A minibinder against ribosomal protein bS16

The target is bS16, a protein of the small ribosomal subunit, here from the Microgenomates group. The binder is a helical chain of 82 residues.

Target sequence: MALRIKLSRIGRTNDPKYRIIVAEAKSKRNTKYVDKIGFYDPIPNPHVLTVNSEKLAYWLSKGAQLTEGTSKLLKKHAKATAISA

Starting binder sequence: ASTEDLIDVFEFIFTNGDTIEAQVSLIKQFDDADDFERIFDVIAKNTTDIEVAFDVFIRLVKLDDDNGDKYIDAFIKVYESQ

The predicted pose of the binder on its target:
């Protein structure tokens, strides 16, 4: 079972909102998912990013892989919230 | 999941202020001493409070005895260099 953790668009045109989902790699449908683990709204400043971290860790332990888009989102968010020089 | 993805996820979970249980659950998915060093490097980069790192370290040793020596070595190596 090849699982991906990916962004699934749920917003309308010019209103991008995303659900963070776990889905099988060969699934072509954005609404077909194994689990929902979060939500991303890029419009507000600061943006809204909600992730169920226990679900995230669980699915990673089951071999799920982050898509490039999801990985970059989490990295960008971590940098924005980090205490940095 | 690739090692790089797991490190990025750990940094996200750590900086997001999530529970120590979520942090430890992710760390236990690594098996390589170098990866444990990278985890403690991420913690050191994001806080100067060694008690935070020590809490993570103690929980890991307690919950994952098989990797205990690797956790000990990684923690010491990172914090001796501070």
């Amino acid at each position: 079972m090849a699982l991906r953790i990916k962004l699934s668009r749920i917003g309308r045109t010019n209103d991008p909102k995303y659900r963070i989902i776990v889905a099988e790699a060969k699934s072509k449908r954005n609404t077909k998912y194994v689990d929902k683990i979060g939500f991303y709204d890029p419009i507000p400043n600061p943006h809204v990013l909600t992730v169920n971290s226990e679900k995230l860790a669980y699915w990673l332990s089951k071999g799920a892989q982050l898509t490039e888009g999801t990985s970059k989102l989490l990295k960008k968010h971590a940098k924005a919230t980090a205490i940095s020089a | 999941a690739s090692t790089e993805d797991l490190i990025d996820v750990f940094e996200f979970i750590f900086t997001n202020g999530d529970t120590i249980e979520a942090q430890v659950s992710l760390i236990k998915q690594f098996d390589d001493a170098d990866d444990f060093e990278r985890i403690f490097d991420v913690i050191a980069k994001n806080t100067t409070d060694i008690e935070v790192a020590f809490d993570v370290f103690i929980r890991l040793v307690k919950l994952d005895d098989d990797n205990g020596d690797k956790y000990i070595d990684a923690f010491i190596k990172v914090y001796e260099s501070q």

The target site spans two helices and the neighboring strand and loop segments. It combines nonpolar side chains, including Leu49, Val51, Leu56, Leu60 and Leu74, with polar ones such as Ser53, Glu54, Ser61 and Ser71. All structures and outcomes here come from prediction, with no laboratory measurement behind them. Each trial mutates the binder and is compared with the parent sequence, the best design up to that point.

The first trial is p.Ala53Gly, in binder helix 4. The starting design has no reliably placed complex, so Ala53 has no assignable partner. The mutation is computed to be unfavorable, and the placement stays uncertain. Glycine tends to weaken helices, which may contribute.

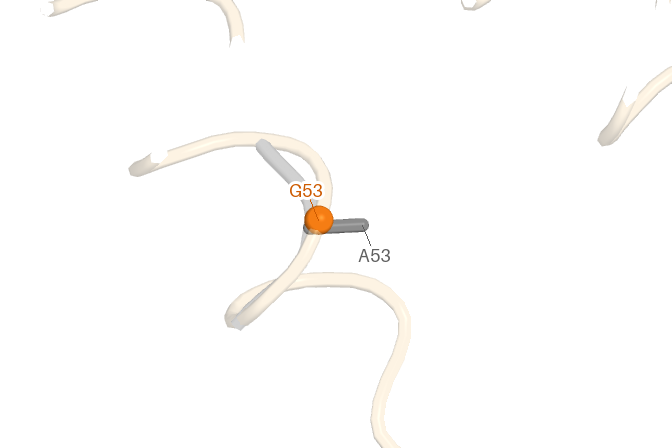
The p.Ala53Gly site in superposition, with no target residue near enough to draw; close-ups show old side chains in gray, new ones in orange and target residues in blue. Only one of the repeated predictions is pictured each time, with dashes for its possible hydrogen bonds; the description keeps to bonds found in a majority of the models.

The next trial, p.Glu11Met + p.Asn46Thr, alters helices 1 and 3, again at residues with no known partners. The result is a predicted loss. The binder still lacks a dependable orientation, so contacts offer no explanation.

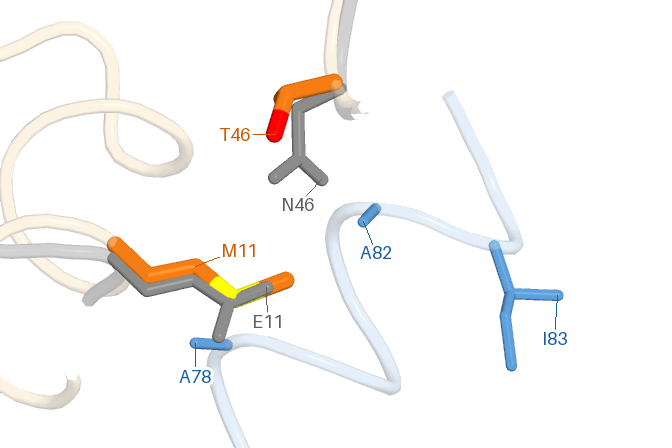
The p.Glu11Met + p.Asn46Thr mutations, with target Ala78, Ala82 and Ile83.

In p.Leu6Glu + p.Ala22Lys, charges replace two nonpolar residues in helices 1 and 2 of the same unplaced binder. The pair is computed to be unfavorable. No trustworthy complex emerges, and the effects of the two mutations cannot be separated.

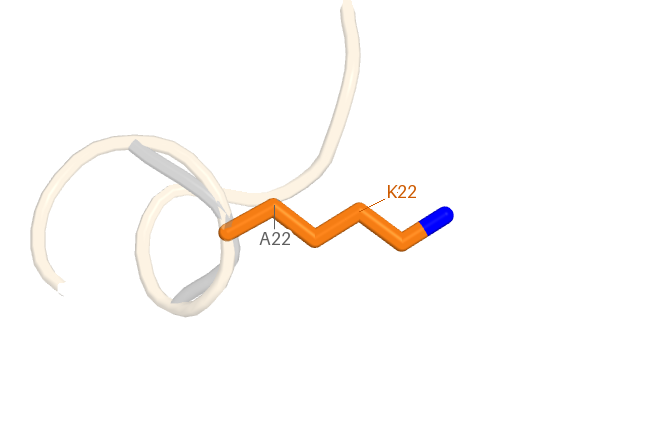
The p.Ala22Lys site in superposition, with no target residue within drawing range.

The mutation p.Thr19Ser removes a methyl group from the loop between helices 1 and 2, where Thr19 has no defined contact. It brings a predicted gain and is carried forward. The binder now has a discernible position, with Ser19 grazing target Glu54. The smaller side chain may let the loop settle, although so light a contact hardly explains the change.

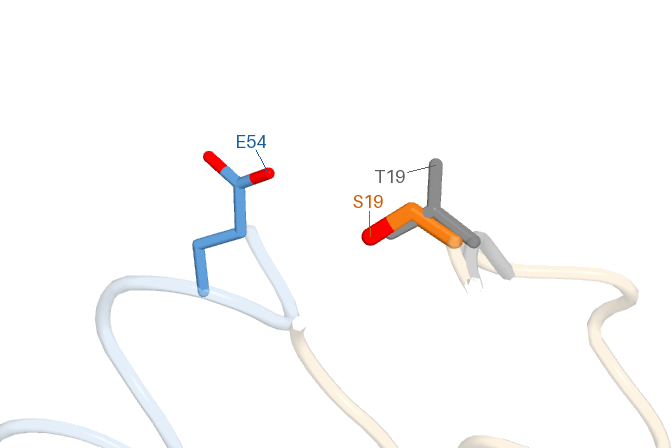
The p.Thr19Ser mutation beside target Glu54.

The trial p.Leu26Val + p.Ile72Lys pairs a change in helix 2, where Leu26 brushes target Ala57 and Leu60, with one in helix 5, where Ile72 has no persistent partner. It is computed to be favorable, and both mutations enter the parent sequence. Val26 rests against Ala57, while Lys72 makes no regular contact. A shorter side chain may allow the helices to approach more closely, but an indirect contribution from Lys72 remains possible.

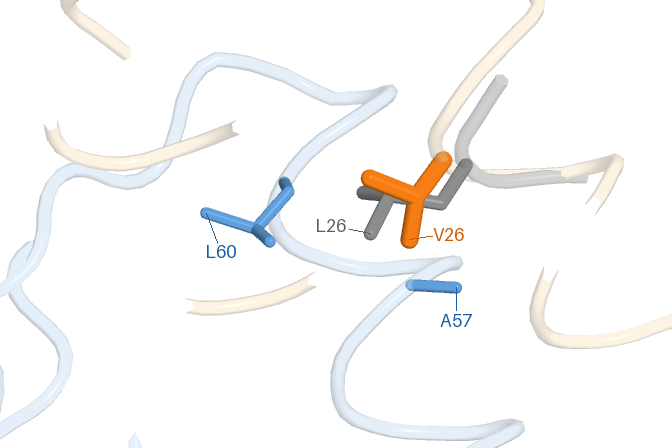
The p.Leu26Val mutation with target Ala57 and Leu60.

Next comes p.Ile13Leu + p.Gln29Lys. Binder Ile13, in helix 1, lies against target Ser53. Gln29, in helix 2, hydrogen-bonds to the backbone of target Ala57 and Ser61 and leans on Leu60 and Ser61. The outcome is a large predicted loss, and the complex is no longer well defined. Altered branching at position 13, removal of the glutamine amide, or both could be responsible.

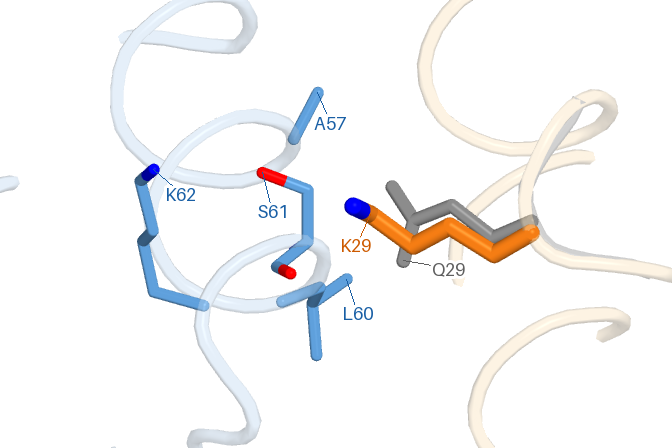
The p.Gln29Lys mutation in superposition, with target Ala57, Leu60, Ser61 and Lys62.

In p.Val9Ala + p.Asp18Ala, two side chains are trimmed. Val9 of helix 1 sits against target Leu56, Leu60 and Leu66, and Asp18 of the loop contacts and hydrogen-bonds to target Ser53. The pair is computed to be favorable and is retained. Ala9 only skims Leu60, Leu66 and Leu74, and Ala18 skims Ser53 and Glu54.

Contacts also shift elsewhere. Binder Glu11 and Phe12 reach target Ala78, and binder Ala1 meets target Gln65. Binder Asp5 leaves Leu66, Ala22 leaves Ser53, and Gln29 gives up its bond to Ala57. The smaller residues apparently let helix 1 reseat, although neither can be credited alone.

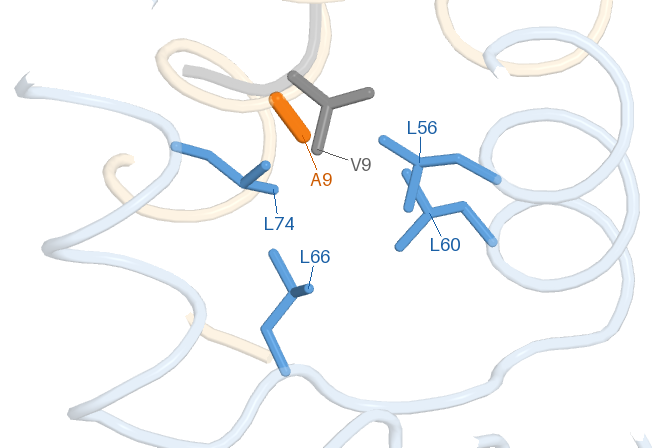
The p.Val9Ala mutation among target Leu56, Leu60, Leu66 and Leu74.

The mutation p.Ala22His enlarges a helix 2 residue that lies against target Glu54. A large predicted loss follows. His22 still touches Glu54, but the hydrogen bond from binder Ser19 to that glutamate disappears. The ring probably crowds a spot where alanine leaves room for the loop to bond.

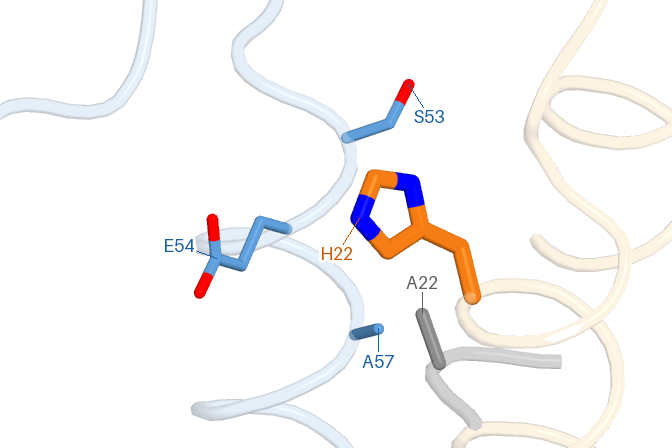
The p.Ala22His mutation with target Ser53, Glu54 and Ala57.

With p.Asp5Gly, helix 1 loses a side chain that touches and hydrogen-bonds to target Ser71. The change is computed to be neutral, and Asp5 stays in the parent sequence. Gly5 makes only glancing contact with Leu66 and Ser71, but binder Asp8 now bonds to Ser71 and binder Leu6 meets target Leu60. These substitutes plausibly offset the missing bond.

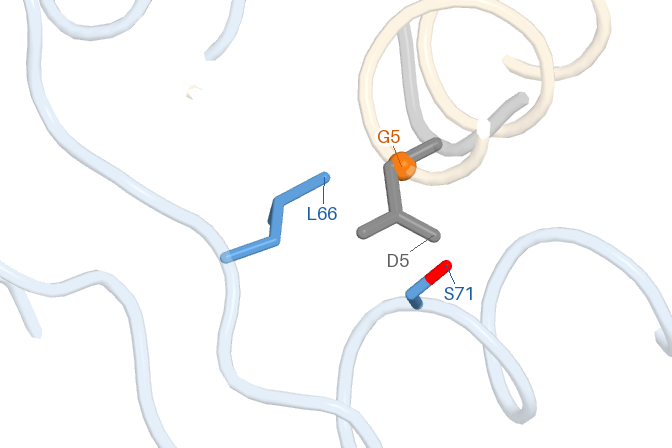
The p.Asp5Gly mutation with target Leu66 and Ser71.

The following trial applies p.Gln29Lys alone. In the present parent sequence, Gln29 lies against target Ser61 and hydrogen-bonds to its backbone. The result is a predicted gain, and the lysine is kept. Lys29 preserves the contact without the hydrogen bond, so the contacts do not explain the benefit. Suspicion for the earlier paired loss shifts toward p.Ile13Leu, although Gln29 then also had a bond to Ala57 to lose.

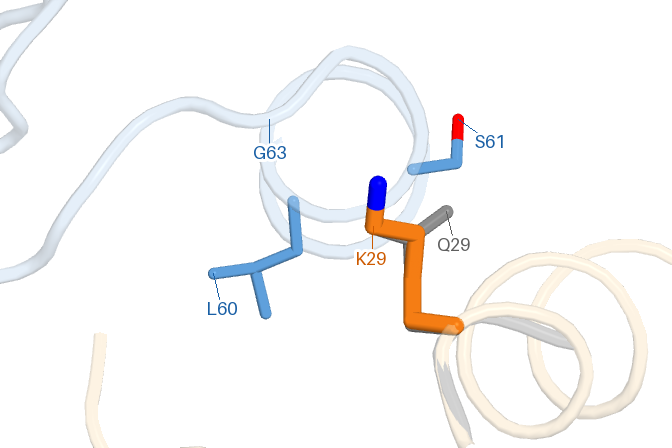
The p.Gln29Lys mutation with target Leu60, Ser61 and Gly63.

The trial p.Phe12Met + p.Ala22Met introduces two methionines. Phe12 of helix 1 nestles among target Leu49, Val51, Leu56, Leu74, His77 and Ala78, while Ala22 now just brushes Glu54 and Ala57. The pair is computed to be strongly unfavorable, and the binder loses its defined position. A flexible chain may fill this largely nonpolar pocket less well than a flat ring, and added bulk at position 22 could contribute, as it seems to with histidine.

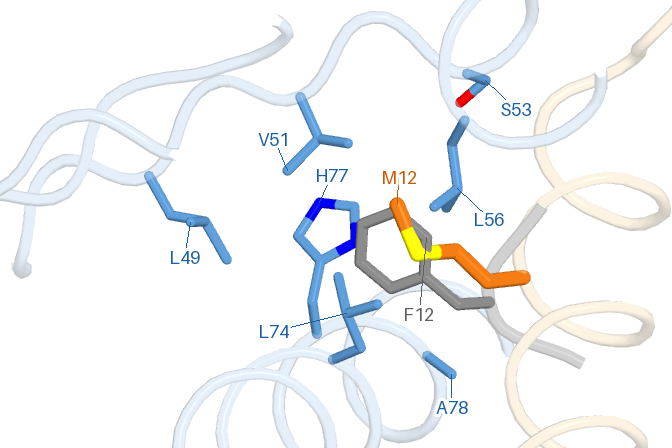
The p.Phe12Met mutation with target Leu49, Val51, Leu56, Leu74, His77 and Ala78.

In p.Ala1Pro + p.Phe12Leu, the same pocket residue changes along with the binder's first residue, which lightly touches target Gln65. The predicted loss is large, and no reliable complex remains. Given how little Ala1 touches, the likelier cause is that leucine, though hydrophobic, lacks the reach and shape of the ring.

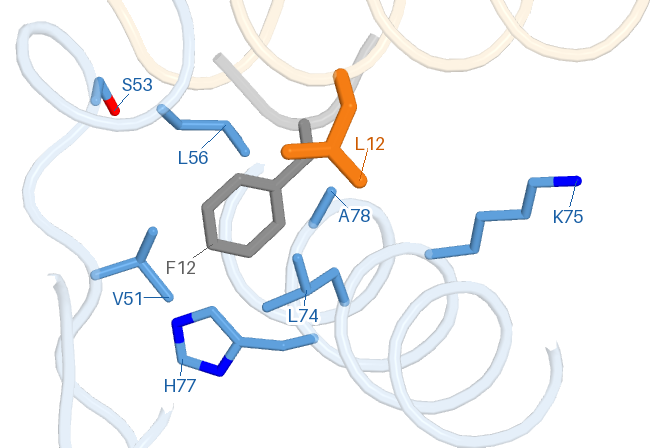
The p.Phe12Leu mutation with target Val51, Leu56, Leu74, His77 and Ala78.

The mutation p.Ser19Asp alters the loop residue that hydrogen-bonds to target Glu54 through both backbone and side chain. It is computed to be unfavorable. The backbone bond survives and binder Ala22 moves against Glu54, but the side-chain bond is gone. Asp19 puts one negative charge beside another, so repulsion probably adds to the cost of losing the hydroxyl.

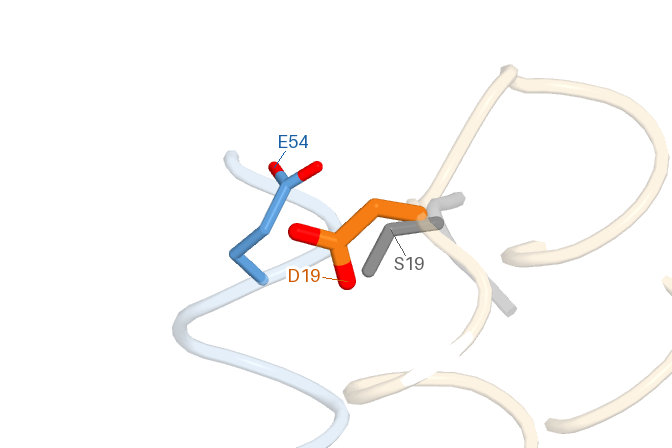
The p.Ser19Asp mutation beside target Glu54.

The combination p.Phe12Leu + p.Ala22Ser changes the pocket phenylalanine and makes a small polar substitution at the alanine bordering target Glu54 and Ala57. It gives a large predicted loss, with the binder's placement unresolved. Phe12 is never mutated alone, but its replacement is common to this loss and the other two involving it, which points to the ring as an anchor.

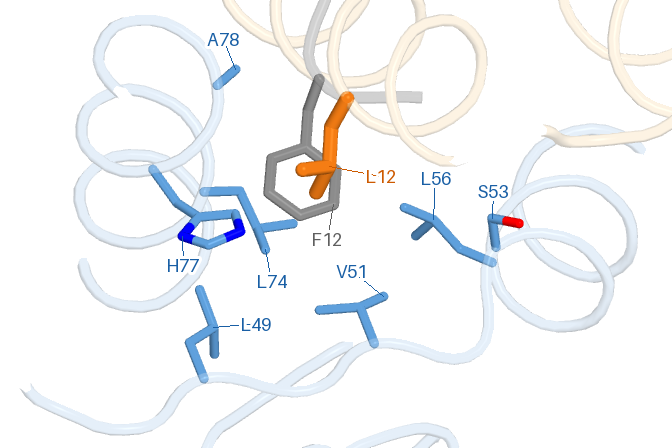
The p.Phe12Leu mutation with target Leu49, Val51, Leu56, Leu74, His77 and Ala78.

In p.Ile13Val + p.Val26Ile, one side chain loses a carbon and another gains one. Binder Ile13 contacts target Ser53 and Leu56, and binder Val26 contacts Ala57 and Leu60. The exchange is computed to be unfavorable. Both new residues keep the same partners, so any cause lies in finer details of fit. Valine may underfill position 13, or isoleucine may be too large at 26, as leucine may have been.

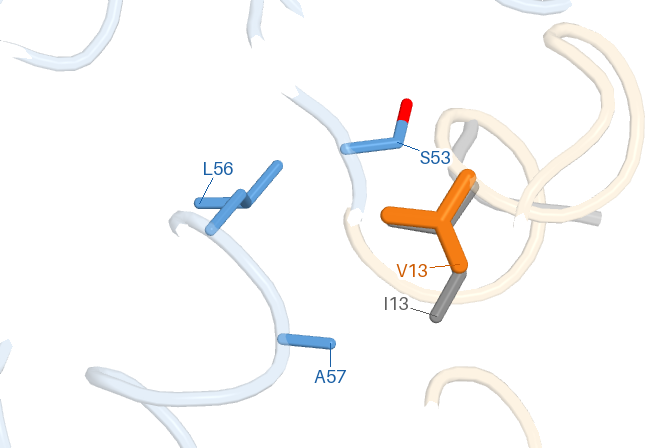
The p.Ile13Val mutation with target Ser53, Leu56 and Ala57.

The mutation p.Lys45His concerns a helix 3 lysine whose positive charge lies near that of target Lys79. The prediction is essentially unchanged, and the parent sequence stands. His45 has no lasting target contact. The like-charge pairing is removed without benefit, perhaps because flexible lysines in solvent repel each other only weakly.

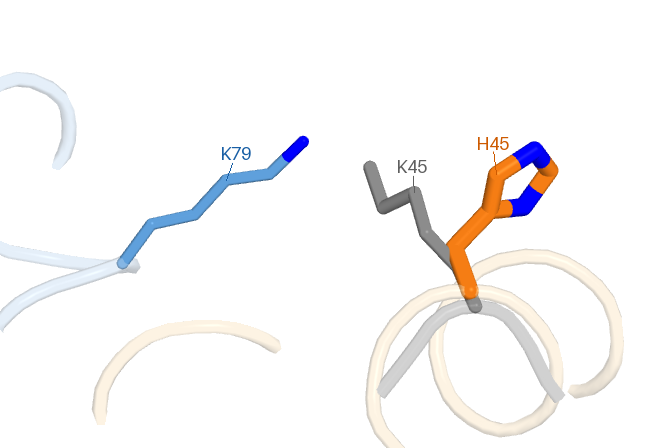
The p.Lys45His mutation near target Lys79.

The trial p.Ile13Phe + p.Lys45Trp places aromatic rings at the isoleucine contacting target Ser53 and Leu56 and at the lysine near target Lys79. It is computed to be strongly unfavorable, leaving no dependable binding geometry. Since position 45 tolerates histidine, crowding at position 13 is the more plausible cause, though the bulky tryptophan is not excluded.

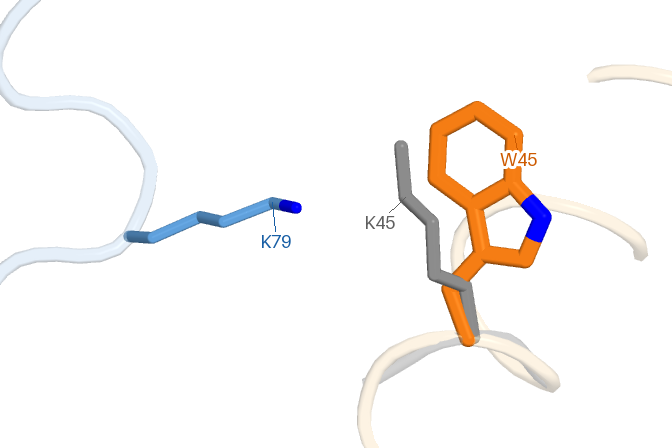
The p.Lys45Trp mutation in superposition, with target Lys79.

In p.Ser2Pro + p.Thr15Val, both ends of helix 1 change. Ser2 has no consistent partner, while Thr15 touches target Ala78 and hydrogen-bonds to its backbone. The outcome is a predicted gain, and both mutations are adopted. Pro2 grazes target Gln65, Val15 lies against target Thr81, and binder Phe12 loses contact with His77. Proline often suits the start of a helix, and valine offers a nonpolar surface to the methyl group of Thr81. Either could outweigh the lost hydrogen bond.

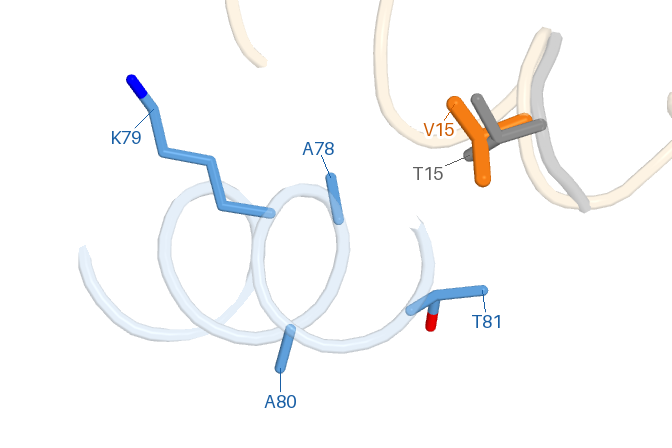
The p.Thr15Val mutation with target Ala78, Lys79, Ala80 and Thr81.

The pair p.Ile13Leu + p.Asp31Lys changes the isoleucine on target Ser53 and Leu56 together with a loop aspartate that has no regular target contact. It is computed to be unfavorable. Leu13 keeps both partners and adds Ala57, while Lys31 remains unengaged. Touching more of the target need not mean fitting it better: isoleucine's shape may suit this spot, although the charge reversal could also matter.

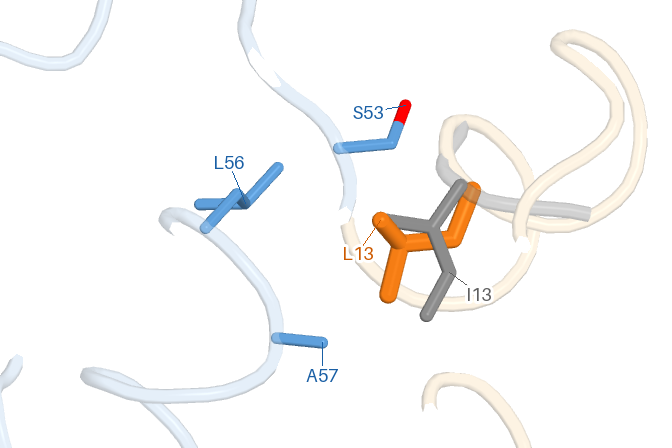
The p.Ile13Leu mutation with target Ser53, Leu56 and Ala57.

The best design overall carries p.Ser2Pro + p.Val9Ala + p.Thr15Val + p.Asp18Ala + p.Thr19Ser + p.Leu26Val + p.Gln29Lys + p.Ile72Lys. It shows a large predicted gain over the start and has a confidently modelled interface.

Final binder sequence: APTEDLIDAFEFIFVNGASIEAQVSVIKKFDDADDFERIFDVIAKNTTDIEVAFDVFIRLVKLDDDNGDKYKDAFIKVYESQ

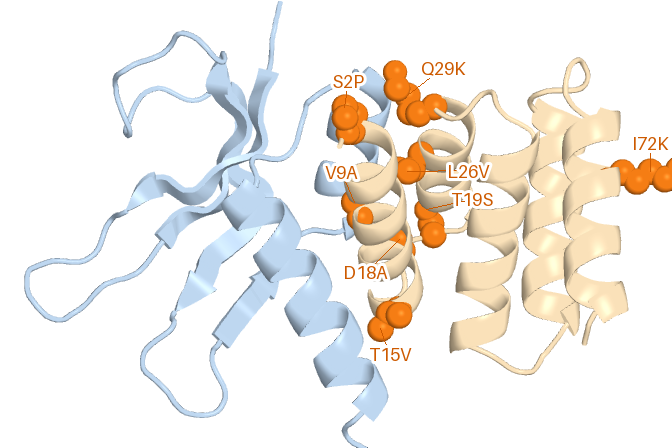
The final complex, with the target in pale blue, the binder in pale orange and side chains that differ from the start as orange spheres.

For this target, the predictions favor an interface carried by binder helices 1 and 2 and the loop between them. At its center, Phe12 sets an aromatic ring among target Leu49, Val51, Leu56, Leu74 and Ala78, and Ile13 fits against Ser53 and Leu56. Every variant replacing either residue is a predicted loss, though each also carries a second mutation. Aliphatic side chains extend the contact: Leu6 on target Leu60, Val15 on Thr81, and Val26 on Ala57 and Leu60. The favored design keeps positions 9, 18 and 22 as small as alanine.

Among the polar contacts, the predictions favor serine at binder position 19, hydrogen-bonded to target Glu54, and lysine at 29, against Ser61. Binder Asp8 lies against target Lys75, and Asp5 bonds to Ser71, though that bond appears replaceable. The changes to avoid, on this computed evidence, are loss of the ring at 12, reshaping of the side chain at 13, bulk at 22, and a negative charge at 19 facing Glu54.